Binder design against a thioredoxin domain-containing protein

The target is a thioredoxin domain-containing protein: MKYLVTAVMLMLFVSCKDSAKENTFKEVDFSQLEHVLNKQDNKTYVVNFWATWCAPCVKELPYFEKLNKDYKDKNVEVILVSLDFPKHFDTKLKTFVKENQLQSQLYALNDMDSNTWIPKVDKDWSGAIPATLIFNSKKRAFYEQPFEYNQLQDTLNQFLN

The starting minibinder: GMEELWQELLRLMEKLRELYEGYKKGGDKERLKKEAKELLDEIIDFKELIKKLREEEKRVNNDIENIAEYMYIEGPLEYMIGKARELIEKLEAQ

All structures here, and all verdicts on whether a replacement strengthens, weakens or preserves binding, are computed rather than measured.

1. The first replacement is A68->Y, in the binder's helix 3, where alanine rests against target F85. Once this variant is adopted, the binder is predicted to bind about as before, so the starting design remains the reference, the best so far on which each step builds. The tyrosine also lies against F85 and finds no new partner, which may be why its extra size brings nothing here.

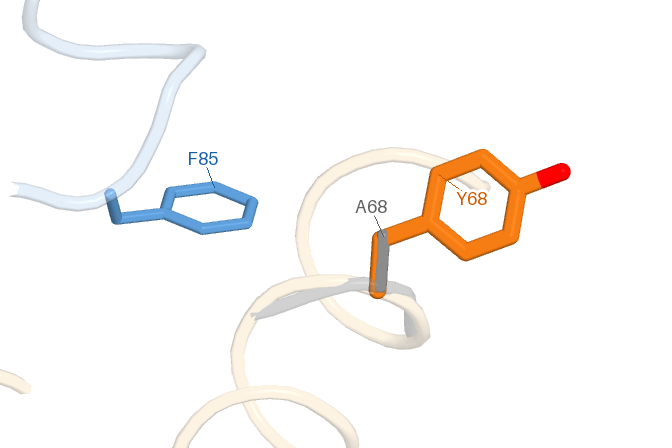
Binder A68->Y beside target F85, with the old side chain gray, the new one orange and target residues blue. Dashes in these pictures mark polar contacts in a single prediction; some don't hold up in repeat predictions, and the text doesn't count them.

2. L10->F changes a helix 1 leucine that sits against target W53 and C54. Relative to the reference, it is predicted to bind far worse, and it is dropped. Phenylalanine keeps both neighbors and adds target P56, but binder W6, N66 and A68 lose their respective contacts with target W53, K87 and F85. The ring seems too large to fit without shifting the rest of the binder.

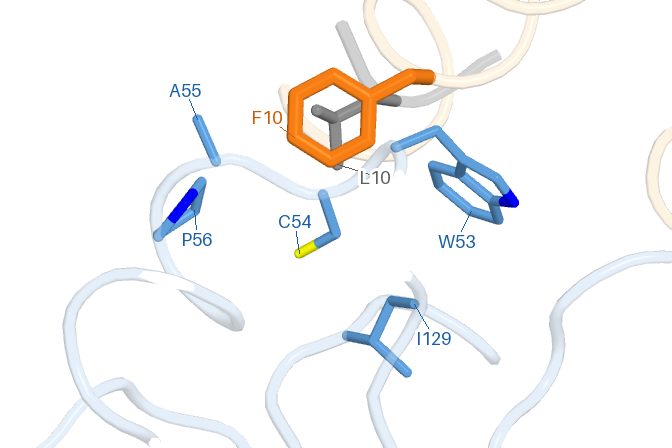
Binder L10->F with target W53, C54 and P56.

3. G75->L adds a side chain where helix 3 only grazes target S114. The variant's computed affinity sinks below that of the reference, so glycine stays. Leucine reaches target M112, but the hydrogen bonds from binder N66 and E69 to target K87 and H88 disappear, and binder P76 leaves target S114. Making room for the leucine may nudge the helix out of place.

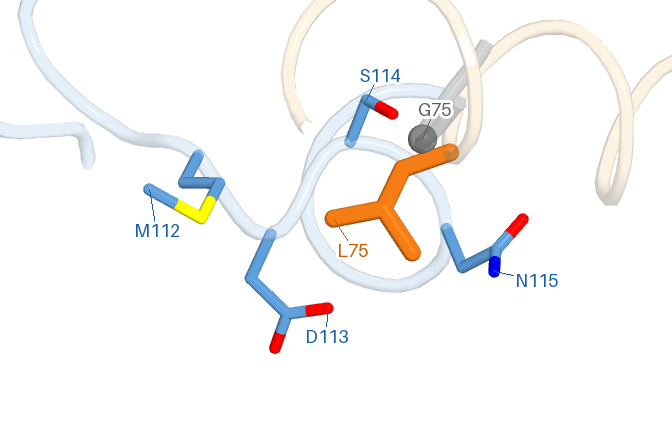
Binder G75->L with target M112, S114 and N115.

4. E69->A shortens a helix 3 glutamate that lies against target F85 and hydrogen-bonds to target H88. Carrying it, the design is expected to be a much weaker binder than the reference, and it is set aside. No reliable bound arrangement emerges, so there are no new contacts to read. Alanine's side chain cannot accept a hydrogen bond, which suggests that the carboxylate helps position the binder.

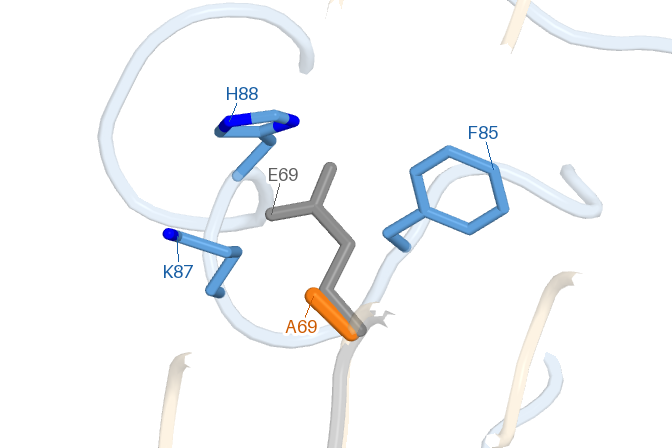
Binder E69->A with target F85, K87 and H88.

5. This step combines L10->I + E69->Q + P76->D + M80->L. In the reference, L10 touches target W53 and C54, E69 engages target F85 and H88, P76 rests on target S114, and M80 brushes target S126. With all four adopted, the binder is predicted to bind far more loosely, and none is kept. Its placement on the target becomes uncertain. Removing one charge, adding another or reshaping the nonpolar side chains could each contribute, but the effects cannot be separated.

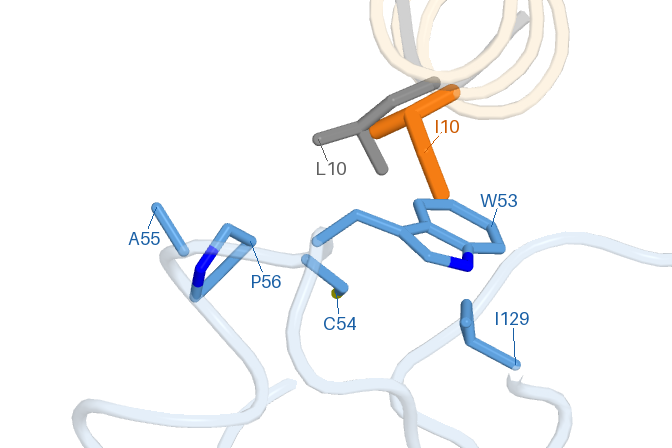
Binder L10->I, with the variant laid onto the earlier design's pose, near target W53, C54 and P56.

6. E3->G removes a glutamate near the start of helix 1 that forms a salt bridge with target K92. Relative to the reference, it is expected to bind about the same, so the reference stands. Glycine makes no lasting contact with the target. The bridge apparently adds little, as is common for charge pairs that compete with water.

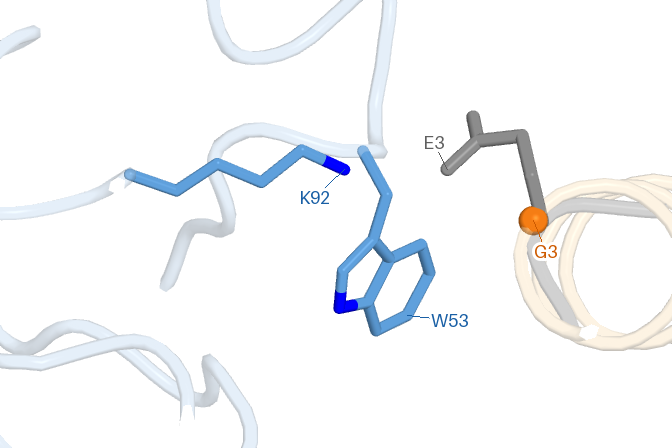
Binder E3->G with target W53 and K92.

7. P76->T replaces the helix 3 proline that rests on target S114. Modelled affinity falls below that of the reference, and the replacement is discarded. Threonine hydrogen-bonds to S114 through both backbone and side chain, and binder W6 gains contact with target H88. However, binder A68, M71 and Y72 lose their respective contacts with target F85, M112 and P86. The new polar bonds seem not to repay that lost nonpolar packing.

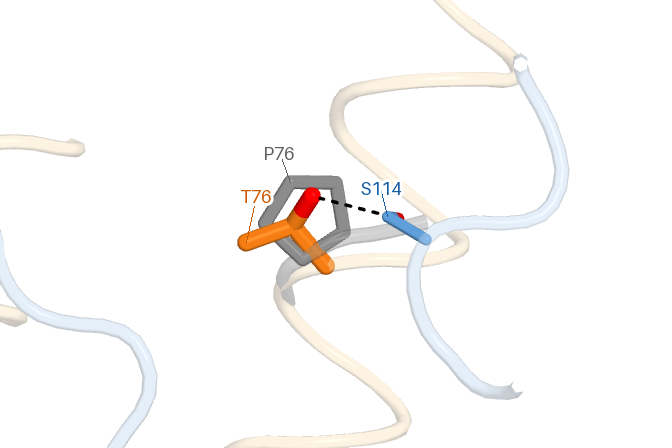
Binder P76->T with target S114.

8. Y72->S changes a helix 3 tyrosine that nestles among target F85, P86, D111 and M112, hydrogen-bonding to target N110 and the D111 backbone. Carrying serine, the design is predicted to be a far weaker binder than the reference, so tyrosine stays. Of those partners, serine touches only F85, and a new salt bridge from binder E69 to target K87 does not compensate. Serine is likely too short to cover this patch or to put its hydroxyl where tyrosine's was.

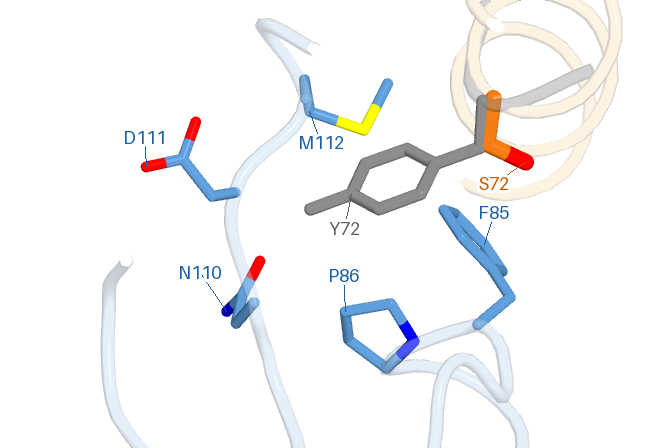
Binder Y72->S with target F85, P86, N110, D111 and M112.

9. Y79->F removes a hydroxyl in helix 3. The tyrosine lies against target N115, I118, P119, S126 and G127, bonding through its backbone to N115 and through its hydroxyl to the backbone of target W125. Once phenylalanine is adopted, the binder is expected to bind much more loosely, and the change is rejected. The ring keeps its neighbors and the N115 bond survives, but the W125 bond is gone. Binder K83 also loses its bond to the target K123 backbone, and binder P76 leaves target S114. The hydroxyl appears to anchor this end of the helix.

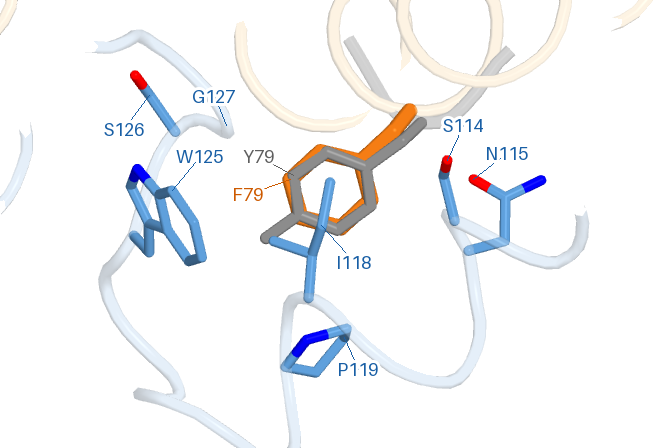
Binder Y79->F with target N115, I118, P119, W125 and S126.

10. W6->Y swaps the helix 1 aromatic that touches target W53 and F85. Relative to the reference, it is predicted to bind better, and it becomes the new reference. Tyrosine keeps both contacts and adds a hydrogen bond to target H88. Binder E69 gains a salt bridge with target K87, and binder I73 settles onto F85, while binder A68 and E69 ease off F85 and binder P76 off target S114. The smaller ring and its hydroxyl plausibly let both helices sit more favorably around this part of the target.

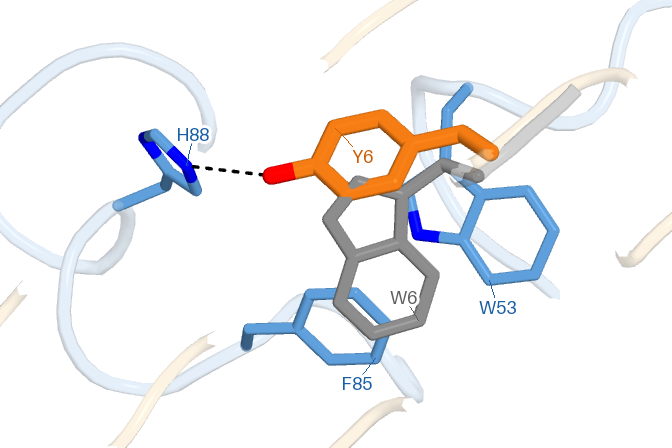
Binder W6->Y with target W53, F85 and H88.

11. M71->Q puts a polar side chain where a helix 3 methionine meets target M112. The variant's computed affinity stays level with the reference, which is retained. Glutamine makes the same contact, suggesting that a side chain of similar length is enough here even if it is polar.

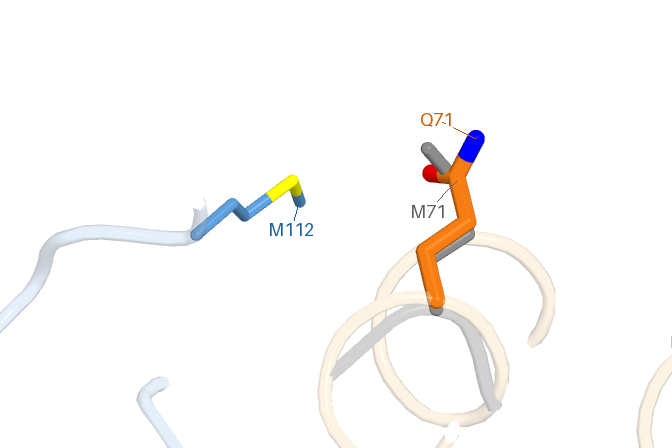
Binder M71->Q with target M112.

12. I73->E introduces a charge at the helix 3 isoleucine resting on target F85. Carrying it, the design is expected to be a much weaker binder than the reference, so isoleucine stays. The prediction settles on no trustworthy complex. A likely cause is the cost of stripping water from a carboxylate to place it against a phenyl ring.

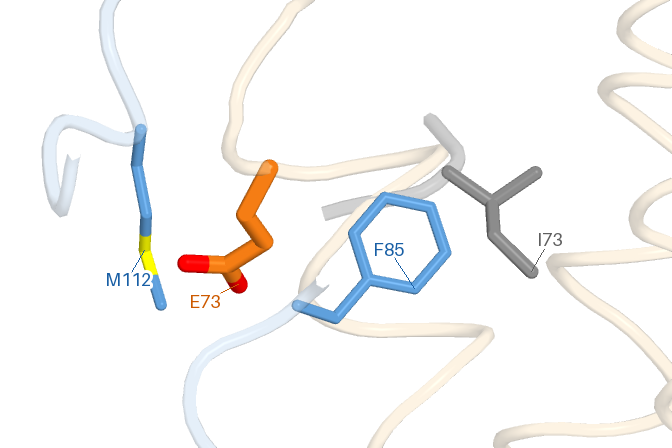
Binder I73->E, with the variant laid onto the earlier design's pose, near target F85 and M112.

13. Next comes L9->V + E69->K + G75->Y + E78->M. Binder E69 bonds to target K87 and H88, while the others make only glancing contact: L9 with target W53, G75 with target M112 and S114, and E78 with target N115. Once this set is adopted, predicted binding is far looser, and it is not carried forward. The bound geometry is unresolved. Lysine at 69 could repel K87, and tyrosine at 75 could crowd the interface, but neither is tested alone.

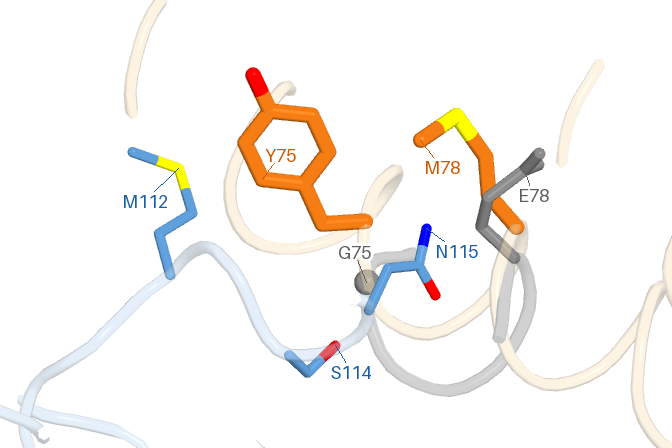
Binder G75->Y + E78->M with target M112, S114 and N115.

14. M13->I + E14->I + R17->K + E78->L mainly alters helix 1. Binder M13 touches target A128, R17 touches target A128 and E144, E14 has no persistent partner, and E78 skims target N115. Relative to the reference, the combination is predicted to bind far worse, and it is dropped. Without a dependable placement, contacts cannot explain the loss. Two adjacent beta-branched isoleucines might disturb the helix, though any of the four replacements could be responsible.

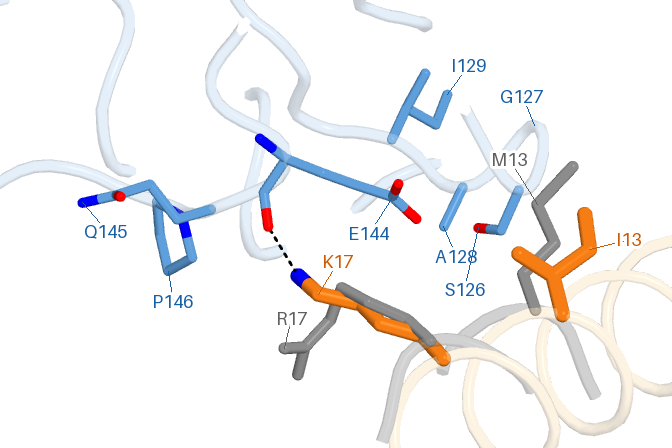
Binder M13->I + R17->K with target A128, I129 and E144.

15. M80->L changes a helix 3 methionine that only brushes target S126. Modelled affinity sinks far below that of the reference, so methionine stays. Leucine brushes S126 just as lightly, and binder E69 regains contact with target F85. These contacts do not explain so large a loss, and the cause may lie in the binder's own packing.

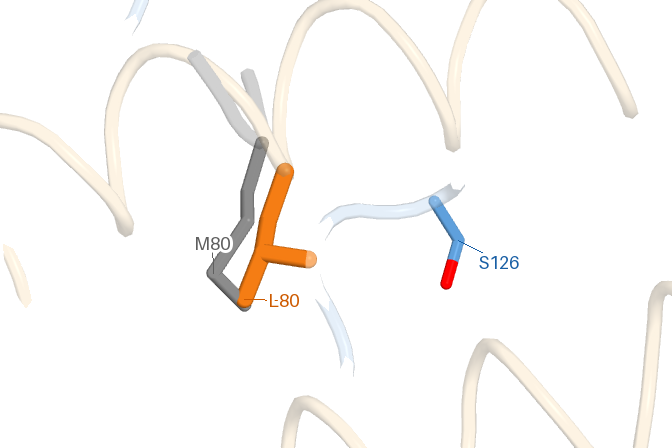
Binder M80->L with target S126.

16. This step makes I50->V + A68->Y + Y72->M + P76->I. Binder I50, in helix 2, has no stable target contact, A68 and P76 just graze target M112 and S114 respectively, and Y72 covers target F85, P86 and M112 while bonding to target N110. Carrying all four, the design is predicted to be a stronger binder than the reference, and takes its place. Y68 now lies against P86, N110 and M112 and takes over the N110 hydrogen bond. M72 preserves the old nonpolar contacts, and I76 reaches F85. Binder E69 also leans on target F85 and K87, while binder Y79 loses its backbone bond to target N115. Since A68->Y was neutral in step 1, positions 68 and 72 may cooperate, with methionine leaving room for the new ring, but no single replacement can be credited.

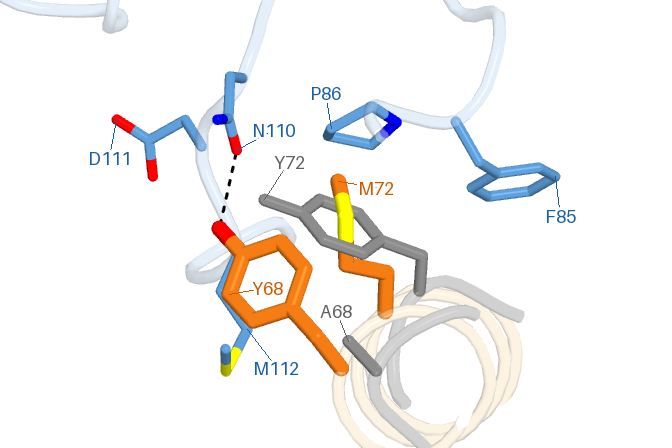
Binder A68->Y + Y72->M with target F85, P86, N110 and M112.

17. Y6->F + M72->Y + G75->N + I76->Y alters both contacting helices. Binder Y6 touches target W53, F85 and H88 and hydrogen-bonds to H88, M72 covers target F85, P86 and M112, G75 skims target S114 and N115, and I76 touches F85. With these adopted, the binder is predicted to bind about as before, so the reference is unchanged. F6 keeps its packing without the hydrogen bond. Y72 adds target D111 and reclaims target N110 from binder Y68, which also leaves P86. N75 touches M112 and bonds to its backbone, while Y76 meets target I118 and G127 and bonds to the G127 backbone. Binder M13 gains target W53 and I129, and binder E69 leans on H88. The gains and losses appear to cancel.

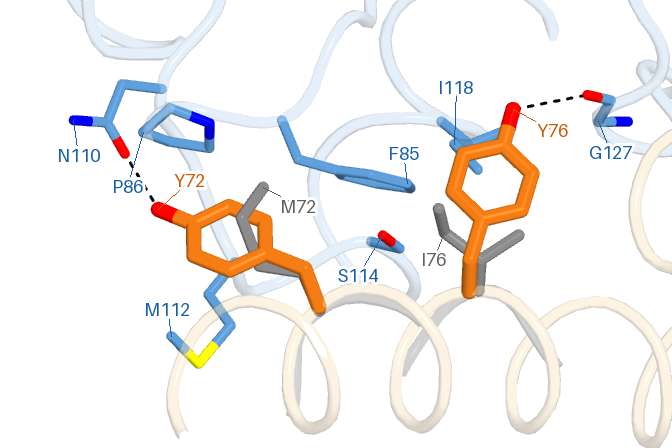
Binder M72->Y + I76->Y with target F85, N110, M112, I118 and G127.

The best design overall comes from step 16. It carries W6->Y + I50->V + A68->Y + Y72->M + P76->I and is predicted to bind far better than the start, with a confidently modelled interface.

Its sequence: GMEELYQELLRLMEKLRELYEGYKKGGDKERLKKEAKELLDEIIDFKELVKKLREEEKRVNNDIENIYEYMMIEGILEYMIGKARELIEKLEAQ

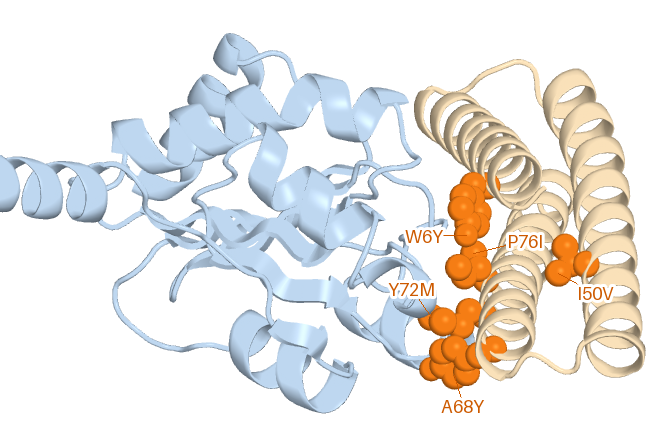
The whole final complex, with the target pale blue, the binder pale orange and side chains that differ from the start as orange spheres.

The predictions favor a binder that surrounds target F85 with sizable nonpolar groups and adds a few well-placed hydrogen bonds. That means an aromatic at binder position 6, with tyrosine preferred over tryptophan, a large residue such as methionine or tyrosine at 72, and a hydrophobic one at 73. Isoleucine at 76 joins this cluster in the best design, and a tyrosine at either 68 or 72 can bond to target N110. The key polar residues appear to be binder E69, facing target K87 and H88, and binder Y79, whose hydroxyl reaches the target W125 backbone. Binder L10 suits target W53 and C54, and binder M80 is worth keeping despite its slight contact. Binder positions 3 and 71 tolerate the replacements tried.

The predictions disfavor shrinking binder residues 69 or 72 to small side chains, removing the hydroxyl at 79, putting a carboxylate at 73, or using phenylalanine at 10, leucine at 75 or threonine at 76. Each of those last three gains a local contact while losing others, so a new contact should be weighed against its effect on the whole interface.